# Nanobody substitutions against an archaeal SUI1 domain

The target was the SUI1 domain-containing protein of a Thermoplasmata archaeon.

Target sequence: MSPDEFDEILSALDRETARIRVRAEPRRYNKPATVISGFPPGVDLAETTRALKNRLATGGSVVDGEVYLQGDHRARIREELARLGFDPETIEISDAALPKRGRRG

Starting nanobody, numbered sequentially along the chain: QVQLVESGGGLVQAGDSLRLSCAASGLTFDLPIMGWFRQAPGREREFVASITRVGFTGYGTDSVKGRFAISRDNAKNTMYLQMNSLKPEDTAVYYCAAGEYEDGEYSLDYWGQGTQVTVSS

Modelled complex:
Amino acid sequence: MSPDEFDEILSALDRETARIRVRAEPRRYNKPATVISGFPPGVDLAETTRALKNRLATGGSVVDGEVYLQGDHRARIREELARLGFDPETIEISDAALPKRGRRG
Amino acid sequence: QVQLVESGGGLVQAGDSLRLSCAASGLTFDLPIMGWFRQAPGREREFVASITRVGFTGYGTDSVKGRFAISRDNAKNTMYLQMNSLKPEDTAVYYCAAGEYEDGEYSLDYWGQGTQVTVSS
Repeated sequence: MSPDEFDEILSALDRETARIRVRAEPRRYNKPATVISGFPPGVDLAETTRALKNRLATGGSVVDGEVYLQGDHRARIREELARLGFDPETIEISDAALPKRGRRG
Repeated sequence: QVQLVESGGGLVQAGDSLRLSCAASGLTFDLPIMGWFRQAPGREREFVASITRVGFTGYGTDSVKGRFAISRDNAKNTMYLQMNSLKPEDTAVYYCAAGEYEDGEYSLDYWGQGTQVTVSS
């Protein structure tokens, strides 16, 4: 396969409207979740979620057009979204620290 | 390893439609990108259309984009190319191709044998 043919395929993909945003949120029992939002119309969110759950060995679901994954996967999510065909340069990942919560007992 | 088999080609008249299929089989079905290429006699292979596993699509020229539509059914590991308003210049062997994603890079490692589309005036 010629590198030029591969570049032609990628440059032709209509990904320009994607503004994928990734953040982590605290959940019950101080367990984080990764939330992915900004999906353009026509993206198969069910397939996206299934593939991410499999690759990251975690649970997750689609809620109101957003993908929720158990755990903080911000370190790997850019590469895994790129594997699915999202343009990694259009992905914005929040690096905000998760709040720590102490619990007695 | 992945095997790709095209079907749906044939002889049609200008203005007709055809739907090409590309069935993928083998040990690995994680095909993040698939596409169609075509080659007419004496010409270089030409990119026609591509589609990612999650549904992003791309087309090689404006003429194709307005007449052809690529789709895929991940449950069946099958990609389709709906070709409408066919013209004699669409005459070619159509090849499906598929790629894997490894080490941060895509590659188009798998190619079908091709299916002939002939459009008469």

All structures and effects on binding described here were computed predictions, and none was measured.

## Round 1

Carrying tryptophan in place of Phe56 and arginine in place of Tyr106, the binder was essentially unchanged in predicted binding, so the starting design remained the baseline. In CDR2, Trp56 kept the hydrophobic contacts with target Pro40, Val43 and Phe86. In CDR3, Arg106 gave up hydrogen bonds to the target backbone at Ala82 and Gly85 but formed salt bridges with Asp87 and Glu89, perhaps an even exchange.

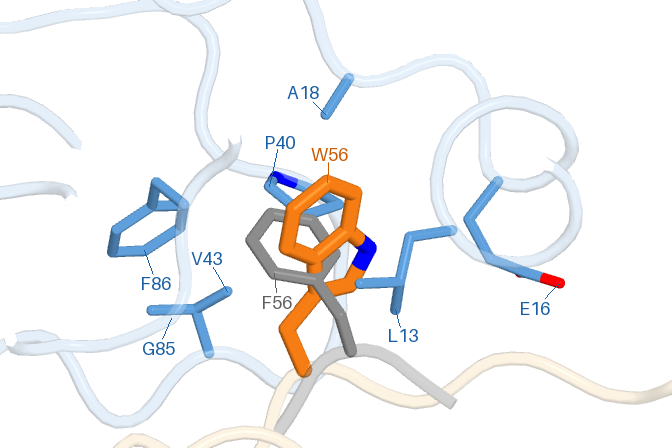
Tryptophan in place of Phe56 near target Pro40, Val43 and Phe86, with the old side chain gray, the new one orange and target residues blue. The close-ups each come from a single predicted structure, whose polar contacts are dashed; the text counts only contacts that most of the models share.

## Round 2

For the variant with glutamate in place of Tyr101, binding probably deteriorated. This CDR3 tyrosine had rested against target Glu79, Ala82 and Arg83. The variant could not be placed reliably, but lost ring packing and repulsion from Glu79 were plausible causes.

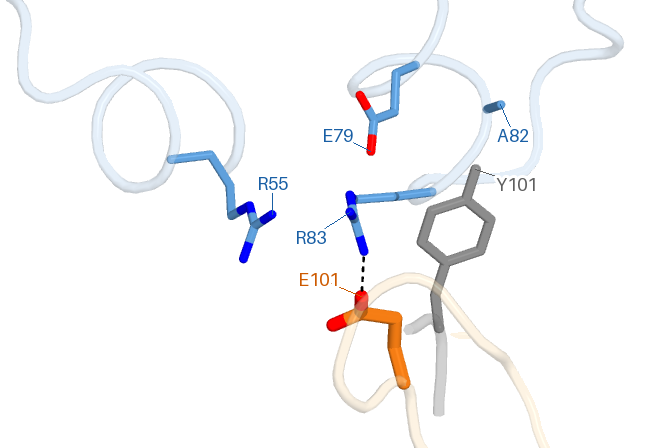
Glutamate in place of Tyr101, with target Glu79, Ala82 and Arg83.

## Round 3

Arginine in place of Phe56, with phenylalanine in place of Tyr106, probably made a far worse binder. No dependable complex emerged. The pair brought charge to a largely hydrophobic target patch and removed the hydroxyl of Tyr106, and either could have been responsible.

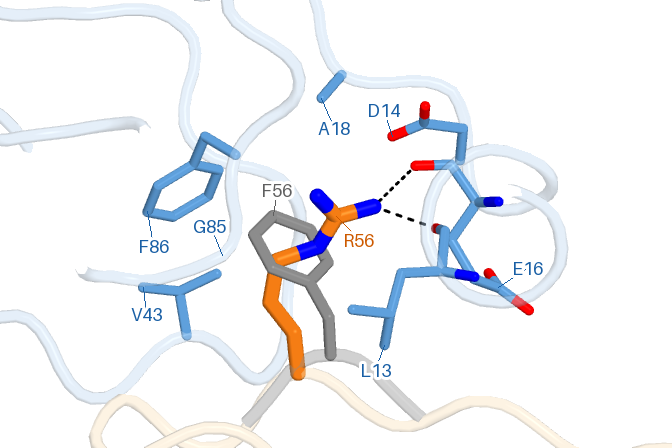
Arginine in place of Phe56, with target Leu13, Val43 and Phe86.

## Round 4

With tyrosine in place of Pro32 and valine in place of Tyr106, predicted binding fell far below the baseline, and the docking was uncertain. Pro32 in CDR1 had only grazed target Arg83. Valine probably could not span the site between target Phe6 and Gly85 as tyrosine had, though the two effects were inseparable.

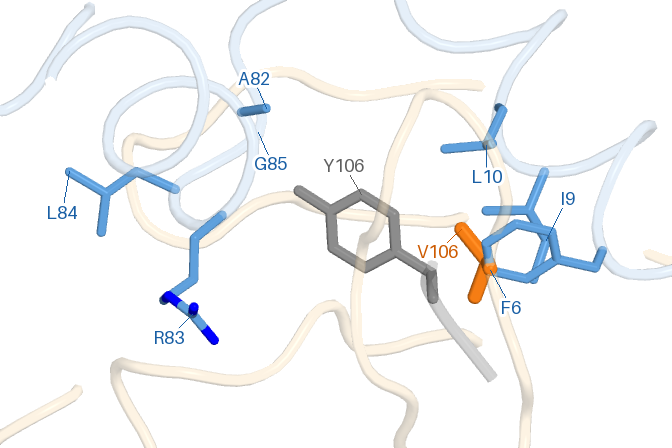
Valine in place of Tyr106, overlaid on the earlier pose, with target Phe6, Leu10, Ala82 and Gly85.

## Round 5

Under asparagine in place of Val54, binding was predicted to be much worse. This CDR2 valine had nestled against target Thr48, Leu84 and Phe86 while its backbone bonded to that of Asp44. The variant's position was unresolved, but a polar amide presumably suited this greasy site poorly.

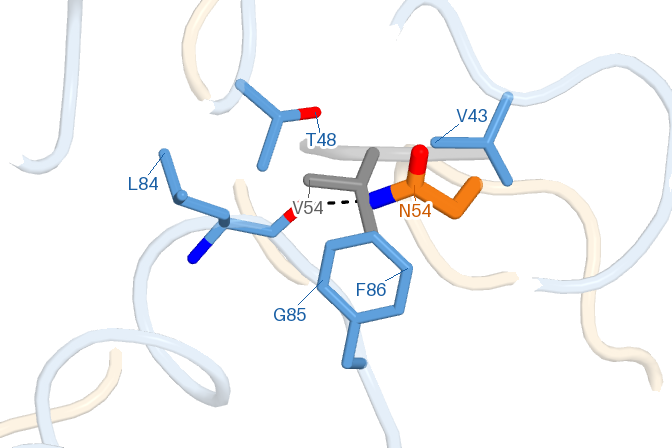
Asparagine in place of Val54, with target Thr48, Leu84 and Phe86.

## Round 6

Carrying aspartate in place of Ser50 and serine in place of Tyr59, both in CDR2, the binder was severely impaired in predicted binding and had no well-defined orientation. Ser50 had lain against target Ile9, while Tyr59 only brushed Ala12. Burying a carboxylate beside Ile9 may have been costly, although the substitutions were not separated.

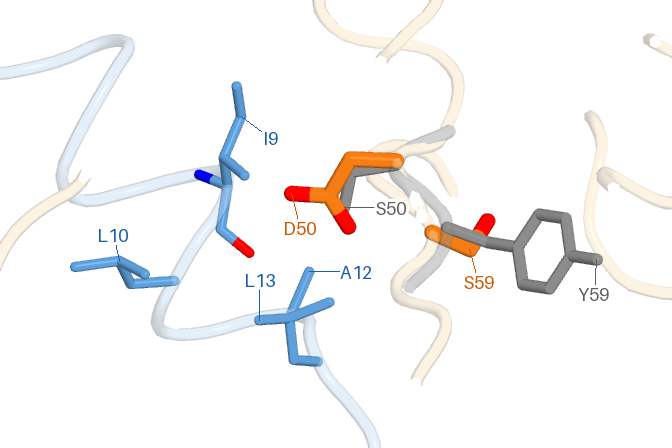
Aspartate in place of Ser50 and serine in place of Tyr59, overlaid on the earlier pose, with target Ile9, Ala12 and Leu13.

## Round 7

For the variant with tyrosine in place of Gly58, binding probably deteriorated sharply. This CDR2 glycine had just skimmed target Ala12 and Leu13. No trustworthy arrangement emerged, and there may have been no room for a ring against that helix.

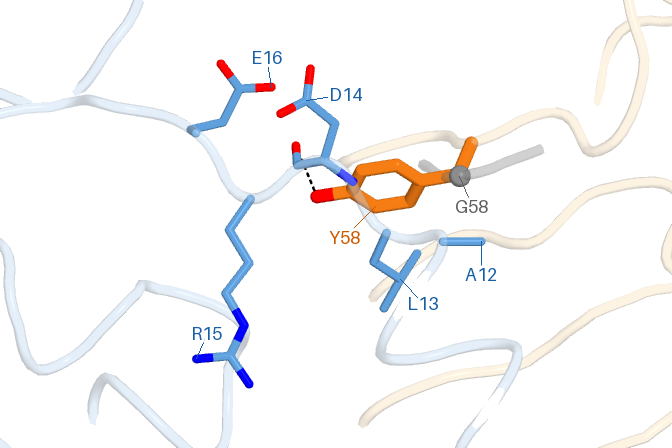
Tyrosine in place of Gly58, with target Ala12, Leu13 and Glu16.

## Round 8

Asparagine in place of Thr52 probably made a far better binder, and it became the baseline. The CDR2 threonine had only pressed against target Leu13 and Gly85, whereas asparagine hydrogen-bonded to the backbone of Leu84 and Gly85. Binder Arg53 also gained a backbone bond to Leu84. Backbone groups at a helix end often lack partners, so the amide plausibly anchored the loop there, outweighing bonds lost by binder Thr57 and Tyr101.

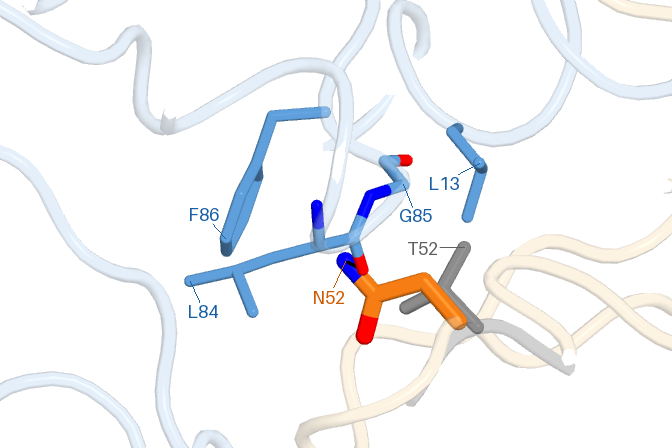
Asparagine in place of Thr52, with target Leu13, Leu84 and Gly85.

## Round 9

With serine in place of Thr57 and alanine in place of Gly99, predicted binding rose above the baseline, and both were carried forward. Position 57 in CDR2 remained marginal to target Leu13 and Glu16. In CDR3, Ala99 reached target Phe6, where glycine had made no lasting contact. That added packing was a plausible explanation, though neither substitution was tried alone.

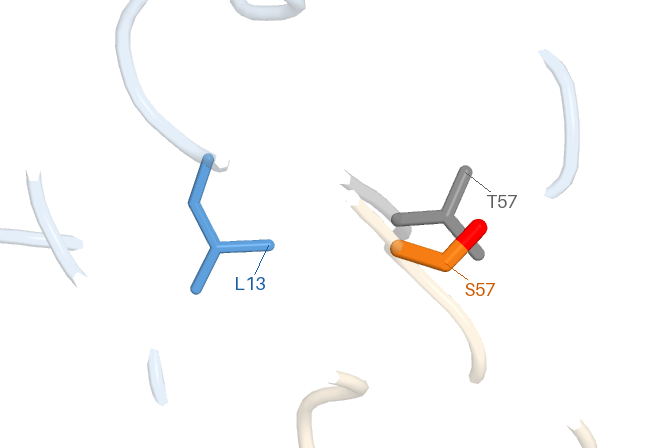
Serine in place of Thr57, with target Leu13.

## Round 10

Under leucine in place of Ala99, predicted binding was about the same, and alanine stayed. Leucine extended the contact from target Phe6 to Ile9 and Leu10. The site apparently accepted a larger hydrophobic group without rewarding it.

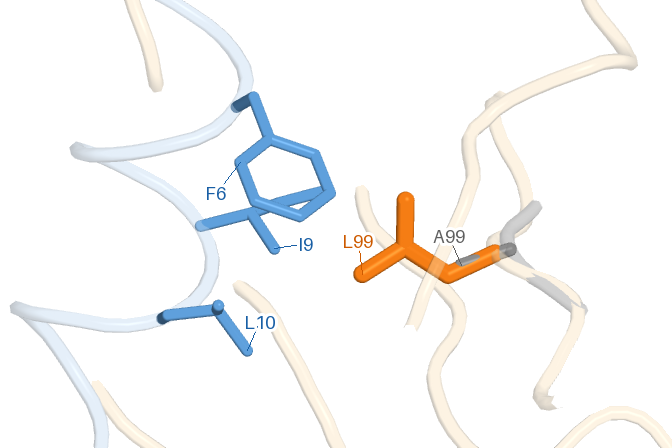
Leucine in place of Ala99, with target Phe6, Ile9 and Leu10.

## Round 11

Carrying aspartate in place of Ser50 and valine in place of Tyr101, the binder was greatly impaired in predicted binding. Position 50 moved from target Ile9 to Leu13, putting charge against a hydrophobic residue. Val101 lost the tyrosine's packing with target Glu79 and Arg83 and scarcely reached Ala82. Both changes may have contributed.

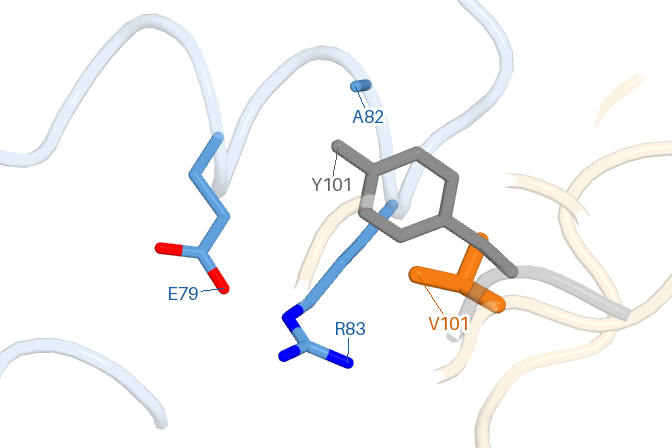
Valine in place of Tyr101, with target Glu79, Ala82 and Arg83.

## Round 12

For the variant with glycine in place of Tyr106, binding probably deteriorated steeply. Tyrosine had lain against target Phe6, Ala82, Gly85 and Pro88 and bonded to the backbone of Ala82 and Phe86. Glycine kept only a faint touch on Phe6, and binder Asn52 lost its bond to Gly85, suggesting that Tyr106 also steadied neighboring contacts.

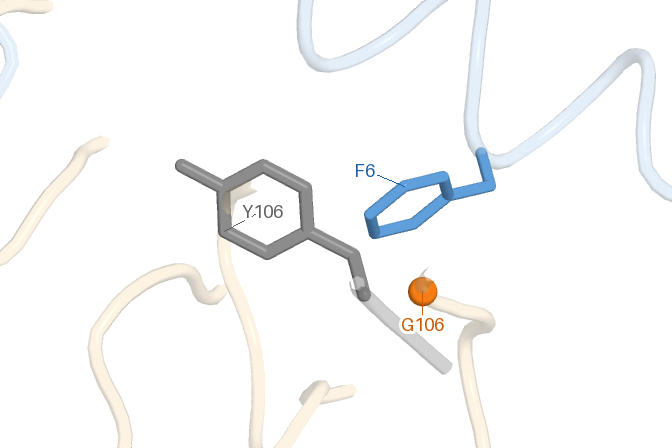
Glycine in place of Tyr106 beside target Phe6, with the old binder overlaid on the new pose.

## Round 13

Methionine in place of Pro32, with lysine in place of Phe56, probably made a much worse binder, with no settled binding mode. Pro32 had skirted target residues 82 to 85, and Phe56 had covered Leu13, Pro40, Val43 and Phe86. Positive charge on that patch again accompanied a loss, but removing proline could also have loosened CDR1.

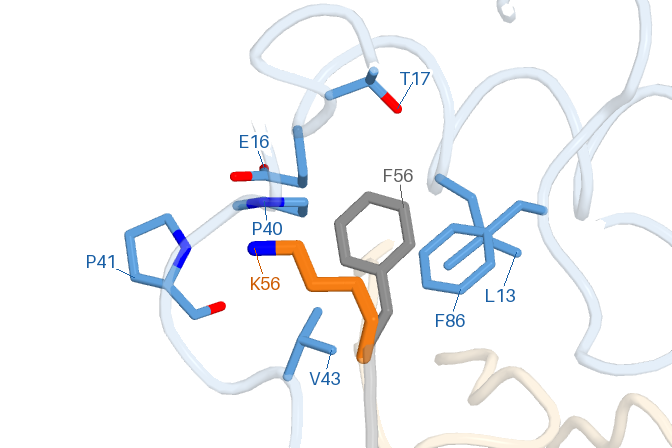
Lysine in place of Phe56, overlaid on the earlier pose, with target Leu13, Pro40, Val43 and Phe86.

## Round 14

With proline in place of Arg53 and tyrosine in place of Phe56, predicted binding dropped far below the baseline. Proline, which has no backbone NH, lost the main-chain bond to target Leu84, and binder Asn52 lost its hold on Gly85. Tyr56 bonded to the backbone of target Leu13 but left Phe86. A disturbed CDR2 anchor seemed likely, though tyrosine could have shared the blame.

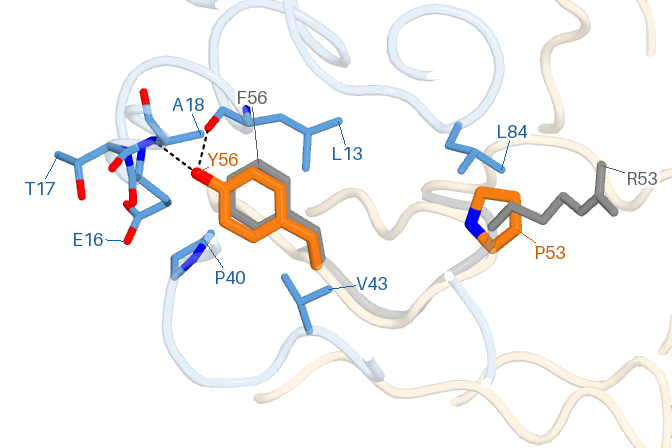
Proline in place of Arg53 and tyrosine in place of Phe56, with target Leu13, Pro40, Val43 and Leu84.

## Round 15

Under phenylalanine in place of Leu108, predicted binding was essentially unaffected, and leucine stayed. The ring kept this CDR3 position's contacts with target Met1 and Ile9 and added Phe6. Either hydrophobic side chain appeared sufficient.

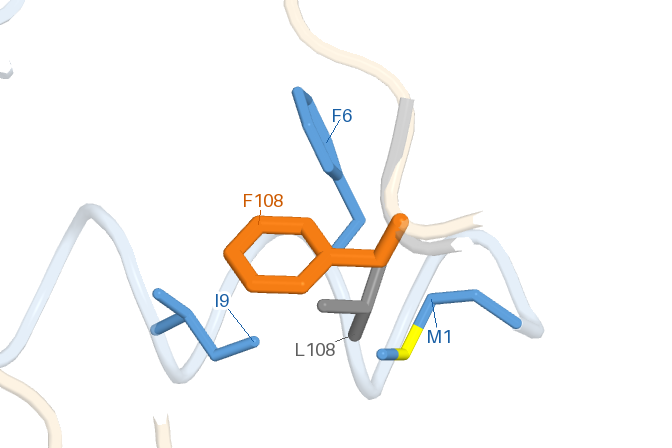
Phenylalanine in place of Leu108, with target Met1, Phe6 and Ile9.

## Round 16

Carrying alanine in place of Phe56 and arginine in place of Ser107, the binder was improved in predicted binding and became the baseline. Ala56 only lightly touched the patch the ring had covered, and neither residue at CDR3 position 107 engaged the target steadily. Binder Ser50 gained a bond to the backbone of target Ile9 and contact with Leu13, while Asn52 lost its bond to Leu84. CDR2 may have settled differently, but the contacts did not clearly explain the gain or assign it to either substitution.

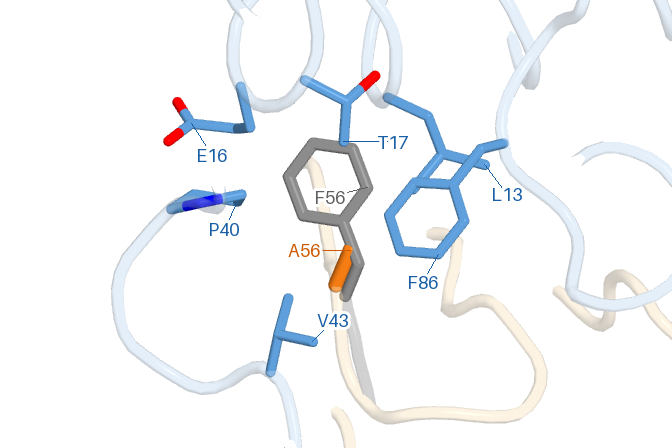
Alanine in place of Phe56, with target Leu13, Pro40, Val43 and Phe86.

## Round 17

For the variant with asparagine in place of Tyr59 and aspartate in place of Tyr101, binding probably deteriorated markedly. Position 59 lost its backbone bond to target Arg15. Asp101 made no stable contact, whereas tyrosine had bonded to target Glu79 and lain along Ala82 and Arg83. This echoed round 2, although the loss at position 59 may also have mattered.

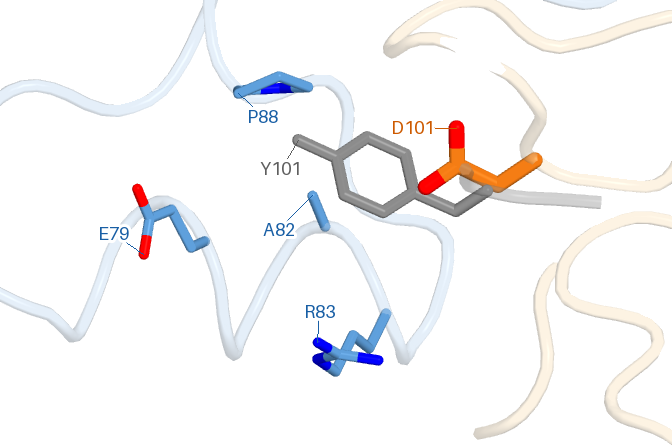
Aspartate in place of Tyr101, with target Glu79, Ala82 and Arg83.

## What the predictions favored

The best design came from round 16 and was predicted to bind far better than the start, with a confidently modelled interface. It carried Asn52, Ala56, Ser57, Ala99 and Arg107.

Final sequence: QVQLVESGGGLVQAGDSLRLSCAASGLTFDLPIMGWFRQAPGREREFVASINRVGASGYGTDSVKGRFAISRDNAKNTMYLQMNSLKPEDTAVYYCAAAEYEDGEYRLDYWGQGTQVTVSS

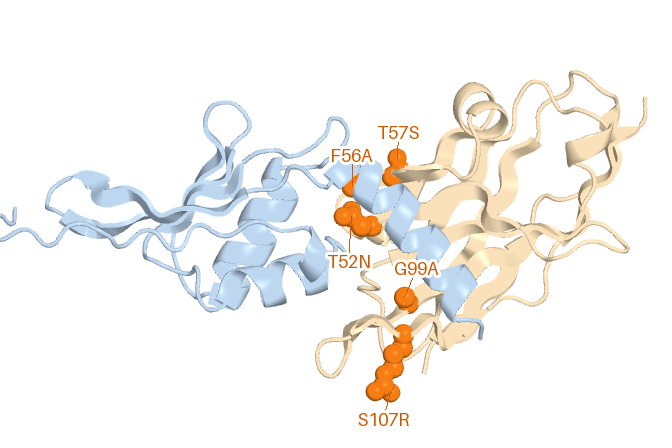
The final complex, with the target pale blue, the binder pale orange and side chains that differ from the start as orange spheres.

The predictions favored a binder that hydrogen-bonded to the target backbone from Ala82 to Phe86 and covered the hydrophobic residues nearby. That called for an amide at binder position 52, an intact backbone NH at 53, hydrophobic Val54, and tyrosines at 101 and 106. Arginine at 106, which found acidic partners, was tolerated in one pairing.

Against target Phe6, Ile9 and Leu13, binder Ile33, Phe37, Phe47, Ala99 and Leu108 supplied nonpolar cover, and extra bulk at 99 or 108 brought no clear predicted benefit. Framework Arg45 and Lys65 formed salt bridges with target Glu5 and Glu16, though neither was varied. Position 56 did not need a ring.

The predictions disfavored asparagine at 54, tyrosine at 58, glutamate at 101 and glycine at 106. On weaker evidence from paired substitutions, they also argued against aspartate at 50, proline at 53, positive charge at 56, valine or aspartate at 101, phenylalanine or valine at 106, and replacing Pro32 or Tyr59.